User: A tryptophan sits in a loop of this site on an FMN reductase from Pseudomonadota, among prolines, a methionine and several polar side chains. What does a minibinder need to suit that surface?

Target sequence: MSAPHIVALGGTLRPDSSTGRLLSAALDLARARGASTSLFTGPDIAFPHYEPGPHEAVPAIGRYLDALRTADAVIVGSPGYHGTLSGMVKNALDYVEELRTHDRVYFDGMPVGLIATGAGWQGAVSTLHALRTVTHALRGWPTPMGLAINTAEPEAVAQSAAPMAIMVDQIFGFLAR

Starting binder, 63 residues: QYTKEELLITLKDGIIESIEFRLFQYGSEEGAKRFINRYKDELTDELLEYFTEEELELIKKYA

In silico complex, binder last:
């Protein structure tokens, strides 16, 4: 049986972002469970504003869409800006429209782990809710455990270990069925 | 720092928000039933203690 492929996307353009570190930690757990992983953070998803059309000739977009085509599960992480996910992460998710004619449309039938960060609990929670909305619209199956991380707390990333382990367990539980 | 209670409330909210999205925004009772069934092993007796009466009725209706 081949290893599942788990794709993570999100973060910010800052190389040391909390969101990027949380995505990397989630993928570390997935690899410990035997998955292959792909990570698309910051510059990897700094795409032009989405419009329908041929994008595969742009190497970064081609790599991103190819990874999603082969993914068994997706993990999406976004900072909260103005009550919702960042424009950059939403734009990357808009590119999933290019999978509308794929054998698996969008995220149909896939478990999706969700990580929201914010400078405050309200912002992180609002962003997690928005990520669930987008995930369902893309026909994905959000895991019951999502992460809402208040980055104003000094140990926020370290303190996320327990809910992150639950989220990753739920991804693998989904895939085992 | 997540307490056990906070973890359970977070799990409950994630389940209920997803069911409500499928029922009310997507308009699919079958989508809600499938979601509950796919994640039914997460609906432990301990977790169900955090559901309101209305939320429990929702689970029972579509389980």
């Amino acid at each position: 049986m081949s290893a599942p492929h788990i794709v993570a996307l999100g973060g910010t353009l800052r190389p040391d972002s909390s969101t990027g570190r949380l995505l990397s930690a989630a993928l570390d757990l997935a690899r410990a469970r035997g998955a292959s992983t792909s990570l698309f953070t910051g510059p990897d998803i700094a795409f032009p504003h989405y419009e329908p059309g041929p994008h595969e000739a742009v190497p970064a977009i081609g790599r991103y869409l190819d990874a999603l085509r082969t993914a068994d599960a997706v993990i999406v992480g976004s900072p909260g800006y103005h009550g919702t996910l960042s424009g950059m992460v939403k734009n990357a998710l808009d590119y999933v429209e290019e999978l509308r004619t794929h054998d698996r449309v969008y995220f149909d039938g896939m478990p999706v782990g969700l990580i929201a960060t914010g400078a405050g609990w309200q912002g992180a929670v609002s962003t997690l809710h928005a990520l669930r909305t987008v995930t369902h619209a893309l026909r994905g199956w959000p895991t019951p455990m999502g992460l809402a991380i208040n980055t104003a707390e000094p140990e926020a990333v370290a303190q996320s270990a327990a809910p992150m382990a639950i989220m990753v367990d739920q991804i693998f539980g989904f895939l085992a069925r | 720092q997540y307490t056990k209670e906070e973890l359970l409330i977070t799990l409950k909210d994630g389940i209920i928000e997803s069911i409500e999205f499928r029922l009310f925004q997507y308009g699919s009772e079958e989508g809600a039933k499938r979601f509950i069934n796919r994640y039914k092993d997460e609906l432990t007796d301990e977790l169900l203690e955090y559901f309101t009466e209305e939320e429990l009725e929702l689970i029972k209706k579509y389980a």

Reply: The starting binder meets that tryptophan, the target's Trp141, with both its first and second helices. The first also runs past the target's Met145 and Arg132, while the second reaches Phe174. All structures and binding changes here are computed predictions, not laboratory measurements.

User: What happens if the binder's leucine 11 goes to lysine and arginine 22 to tyrosine?

Reply: Both are in the first helix. Leu11 rests on the target's Pro144 and Met145, while Arg22 touches His136 and Trp141 and hydrogen-bonds to the Gly140 backbone. The mutant ranks far worse, with no reliable placement on the target. Burying a charge or losing the arginine's hydrogen bond could each be responsible.

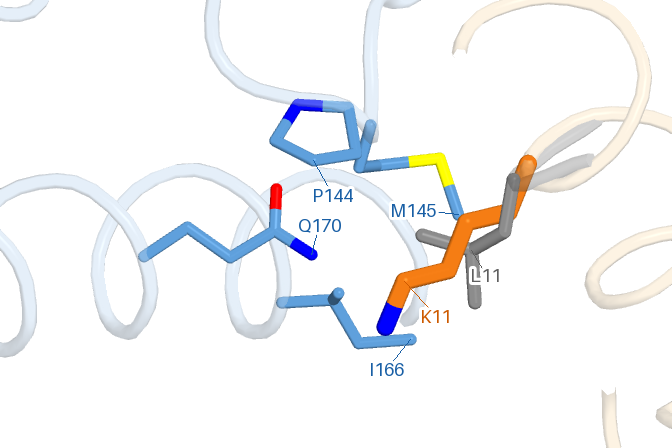
Leucine 11 to lysine, overlaid on the earlier pose, with the old side chain gray, the new one orange and target residues, including Pro144 and Met145, blue. Throughout, dashed lines are the polar contacts of just the one model drawn; the text goes by what most predictions agree on, which may be fewer bonds.

User: And phenylalanine 21 to histidine?

Reply: Phe21, in the first helix, lies against the target's Thr133 and His136. The substitution is expected to hurt greatly, and the binder's position becomes uncertain. A smaller, more polar ring probably covers this helical patch poorly.

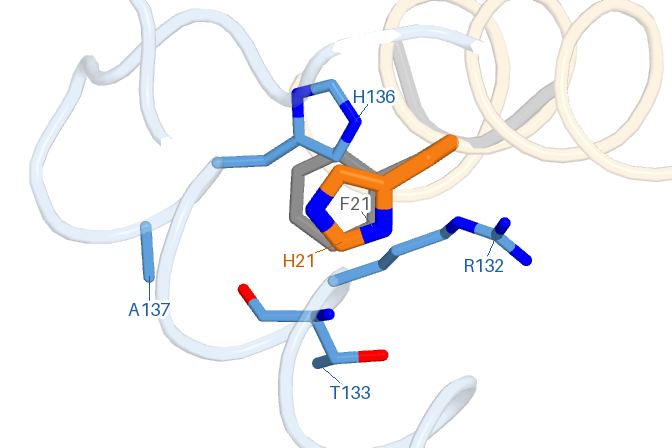
Phenylalanine 21 to histidine, overlaid on the earlier pose near the target's Thr133 and His136.

User: What about glutamate 17 to lysine?

Reply: From the same helix, Glu17 forms a salt bridge with the target's Arg132 and a hydrogen bond with His129. The predicted effect is strongly negative. No dependable complex emerges, plausibly because lysine turns attraction to Arg132 into repulsion.

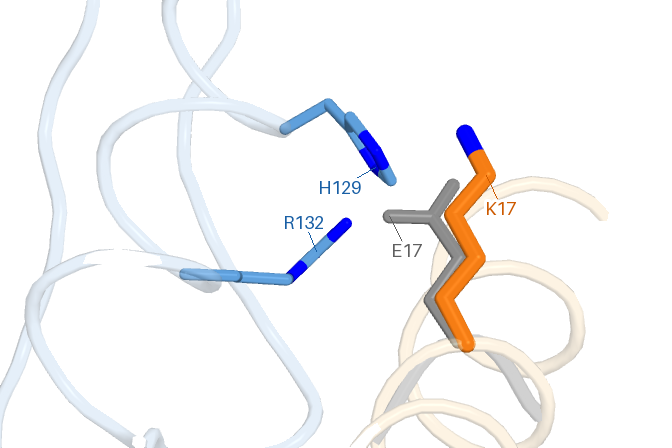
Glutamate 17 to lysine, overlaid on the earlier pose beside the target's His129 and Arg132.

User: How does leucine 11 to methionine fare?

Reply: Leu11 sits on the target's Pro144 and Met145. This mutant is predicted to bind better and becomes the best design so far. Met11 keeps those partners, while the binder's Gln1, Phe35 and Tyr39 gain packing against the target's Gln159, His136 and Trp141, respectively. A flexible, nonpolar chain may let the helices settle more closely.

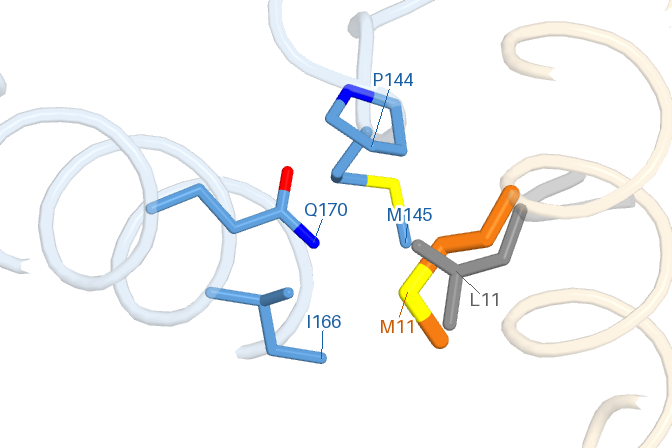
Leucine 11 to methionine, with the target's Pro144 and Met145.

User: From there, glutamate 42 to arginine?

Reply: Glu42, in the second helix, touches the target's Pro144 and hydrogen-bonds to Gln170. Arginine is predicted to impair binding severely, leaving no trustworthy pose. Its longer, positive side chain may be hard to accommodate here.

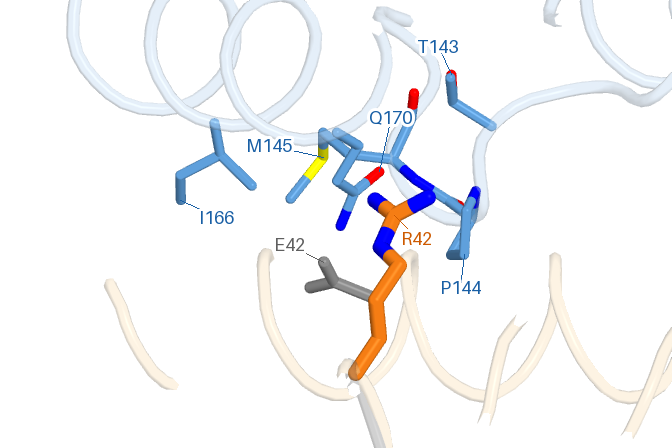
Glutamate 42 to arginine, overlaid on the earlier pose near the target's Pro144 and Gln170.

User: What about arginine 38 to aspartate with tyrosine 39 to methionine?

Reply: In the second helix, Arg38 contacts the target's Phe174 and Arg177 through packing and hydrogen bonds. Tyr39 covers the target's loop from Trp141 to Pro144, bonding to its backbone, and touches Phe174. The pair ranks far worse than the best design so far and cannot be placed reliably. Lost packing and hydrogen bonds are plausible causes, but this mutant cannot separate the substitutions.

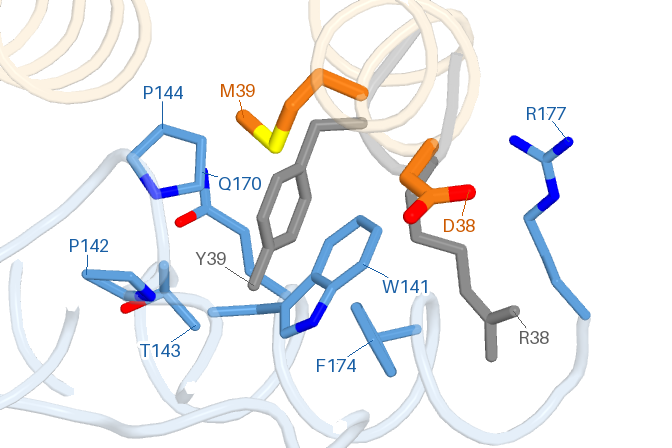
Arginine 38 to aspartate and tyrosine 39 to methionine, overlaid on the earlier pose by the target's Trp141, Phe174 and Arg177.

User: And arginine 34 to phenylalanine?

Reply: Arg34, also in the second helix, leans on the target's Trp141. The substitution is expected to help, and it is carried forward with Met11. Phe34 touches both Trp141 and Phe174 on the target, suggesting that a ring suits this aromatic patch. Some contacts go, including that of the binder's Arg38 with Trp141.

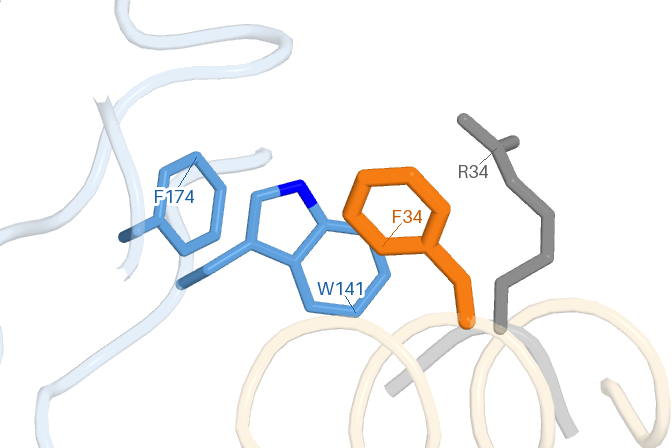
Arginine 34 to phenylalanine, with the target's Trp141 and Phe174.

User: What of glutamine 1 to methionine plus methionine 11 to lysine?

Reply: Gln1, in the binder's opening loop, touches the target's Gln159 and bonds to it through its own backbone. Met11 rests on the target's Met145. Predicted binding is much worse, with no credible pose. Both mutants carrying Lys11 fare badly, which suggests that charge is unwelcome there, though neither isolates it.

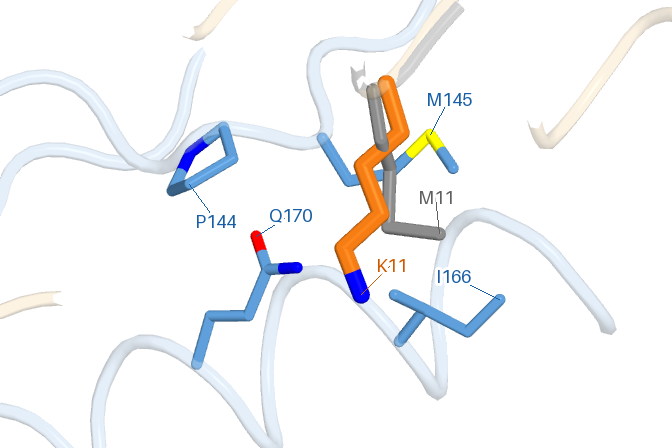
Methionine 11 to lysine, overlaid on the earlier pose near the target's Pro144 and Met145.

User: How about glycine 14 to aspartate?

Reply: Gly14, in the first helix, only grazes the target's Arg132 and Pro144. The predicted effect is large and negative, and the binder's placement is unresolved. There may be too little room for a side chain, even an acidic one near an arginine.

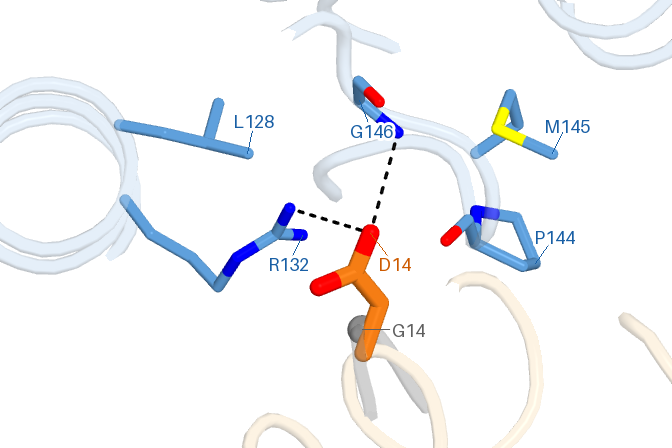
Glycine 14 to aspartate, with the target's Leu128, Arg132 and Pro144.

User: And arginine 38 to glutamate?

Reply: Arg38 lies against the target's Phe174 and Arg177 and hydrogen-bonds to the Phe174 backbone. This mutant ranks worse. Glu38 still touches Phe174 and gains a salt bridge with Arg177, but the backbone bond disappears, as does the contact of the binder's Lys40 with Arg177. The new charge pair apparently does not repay those losses.

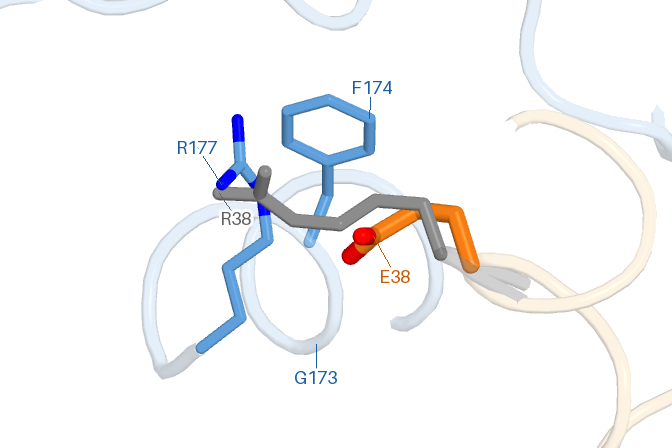
Arginine 38 to glutamate, with the target's Phe174 and Arg177.

User: What does leucine 7 to tryptophan do?

Reply: Leu7, in the first helix, nestles among the target's Met145, Pro163 and Ile166. Tryptophan is expected to hurt. It keeps those partners, but the binder's Thr10 loses Met145, and its Tyr39 loses a bond to the Trp141 backbone and contact with Pro142. The extra bulk probably shifts the rest of the interface.

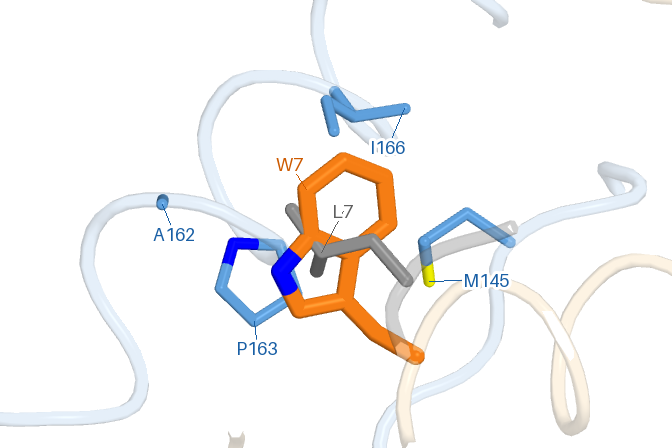
Leucine 7 to tryptophan, with the target's Met145, Pro163 and Ile166.

User: And threonine 10 to valine?

Reply: Thr10, a helical turn along, touches the target's Met145. Valine is predicted to impair binding. It meets the target's Trp121 instead, and its backbone hydrogen-bonds to Arg132. These contacts do not clearly explain the decline.

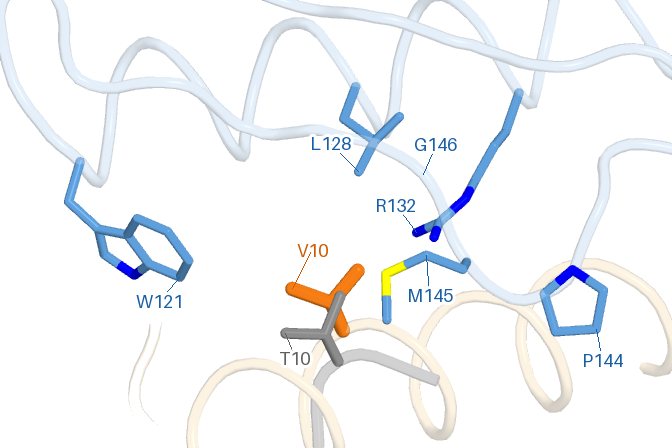
Threonine 10 to valine, with the target's Trp121, Arg132 and Met145.

User: What about tyrosine 39 to methionine alone?

Reply: Tyr39 spans the target's Trp141 to Pro144 and Phe174, hydrogen-bonding to the loop backbone. The mutant ranks about the same, so tyrosine stays. Met39 keeps only Pro144 and Phe174, while the binder's Gly14 and Ser18 gain bonds to the target's Arg132. The tyrosine's bonds thus seem dispensable, which casts suspicion on Asp38 in the earlier pair, although the background differed.

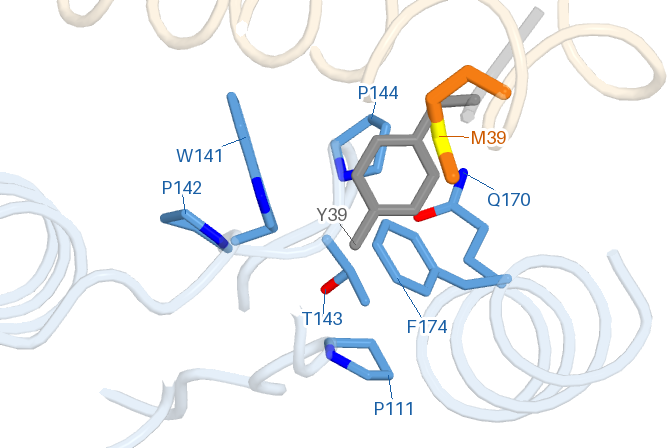
Tyrosine 39 to methionine, with the target's Trp141, Pro144 and Phe174.

User: And glutamate 17 to glutamine together with tyrosine 39 to methionine?

Reply: Glu17 pairs with the target's Arg132 and His129, and Tyr39 covers the Trp141 loop. Here the predicted effect is negative. Gln17 touches both old partners and bonds to the target's Thr133, but makes no salt bridge, while Met39 again meets Pro144 and Phe174. Since Met39 alone changes little, losing the charge at position 17 is the likely cost.

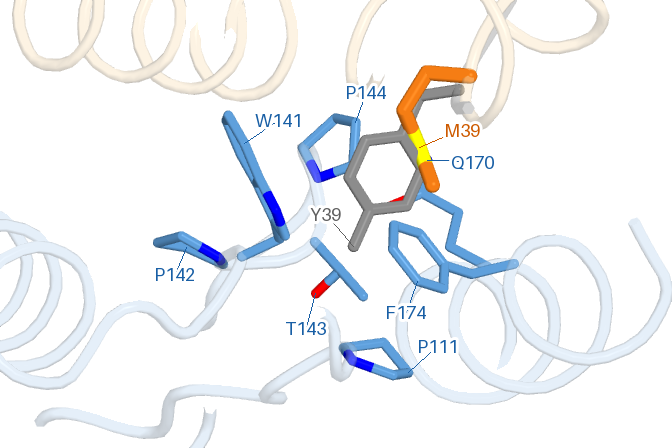
Tyrosine 39 to methionine in the double mutant, with the target's Trp141, Pro144 and Phe174.

User: How about tyrosine 26 to isoleucine with glutamate 42 to serine?

Reply: Tyr26, in the first helix, touches the target's His136 and bonds to the Ala137 backbone, while Glu42 bonds to the target's Gln170. The mutant ranks better, and both substitutions join the best design so far. Ile26 merely brushes His136, Ser42 hardly reaches Pro144 and Gln170, and the binder's Tyr39 gains contact with Gln170. Smaller side chains may ease the fit, but neither substitution can be credited alone.

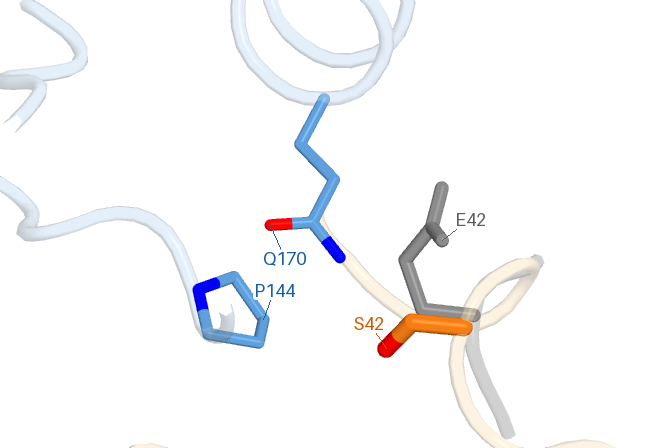
Glutamate 42 to serine, with the target's Pro144 and Gln170.

User: What about phenylalanine 34 to threonine with arginine 38 to glutamate?

Reply: Phe34 lies on the target's Trp141 and Phe174, while Arg38 touches Phe174 and Arg177 and bonds to the Phe174 backbone. Together the substitutions are expected to hurt badly. Thr34 reaches only Trp141. Glu38 touches Phe174 without that bond, though its own backbone bonds to Arg177. Both probably loosen the hold on Phe174.

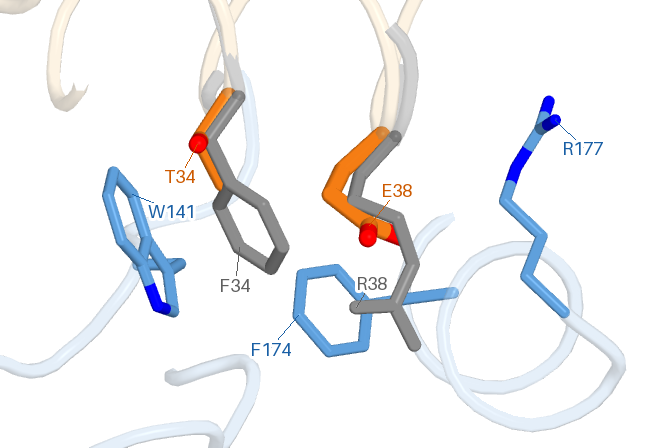
Phenylalanine 34 to threonine and arginine 38 to glutamate, with the target's Trp141, Phe174 and Arg177.

User: And tyrosine 39 to histidine?

Reply: Tyr39 now contacts the target's Trp141 to Pro144, Gln170 and Phe174, and bonds to the Trp141 backbone. This mutant is predicted to bind far worse. His39 retains only Pro144. Because methionine is tolerated on an earlier background, nonpolar reach toward Phe174 seems to matter more than having a ring.

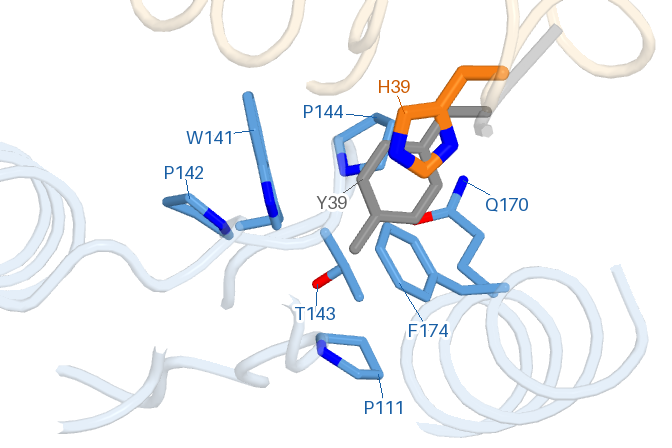
Tyrosine 39 to histidine, with the target's Trp141, Pro144 and Phe174.

User: Which design ranks best overall, and what does this target want?

Reply: The best combines leucine 11 to methionine, tyrosine 26 to isoleucine, arginine 34 to phenylalanine and glutamate 42 to serine. It ranks far better than the start, and its interface is confidently predicted.

Its sequence: QYTKEELLITMKDGIIESIEFRLFQIGSEEGAKFFINRYKDSLTDELLEYFTEEELELIKKYA

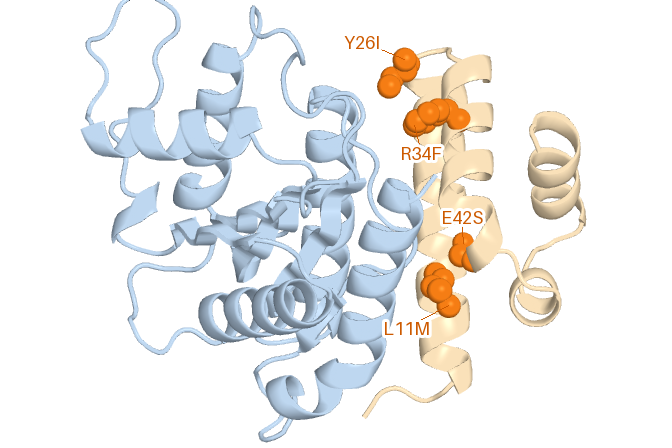
The whole final complex, with the target pale blue, the binder pale orange and side chains that differ from the start as orange spheres.

Along the binder's first helix, the predictions favor medium-sized nonpolar side chains around the target's Met145: leucine over tryptophan at 7, and methionine at 11, where lysine appears unsuitable. They prefer threonine to valine at 10 and glycine to aspartate at 14. Position 17 does best with a negative charge facing the target's Arg132, and 21 with phenylalanine against Thr133 and His136.

Along the second helix, they favor covering the target's Trp141, Pro144 and Phe174, with phenylalanine at 34 and tyrosine or methionine, but not histidine, at 39. Arginine at 38, bonded to the Phe174 backbone, is preferred to an acidic residue despite the target's nearby Arg177. The smaller Ile26 and Ser42 are favored as a pair, whereas arginine at 42 is expected to hurt severely.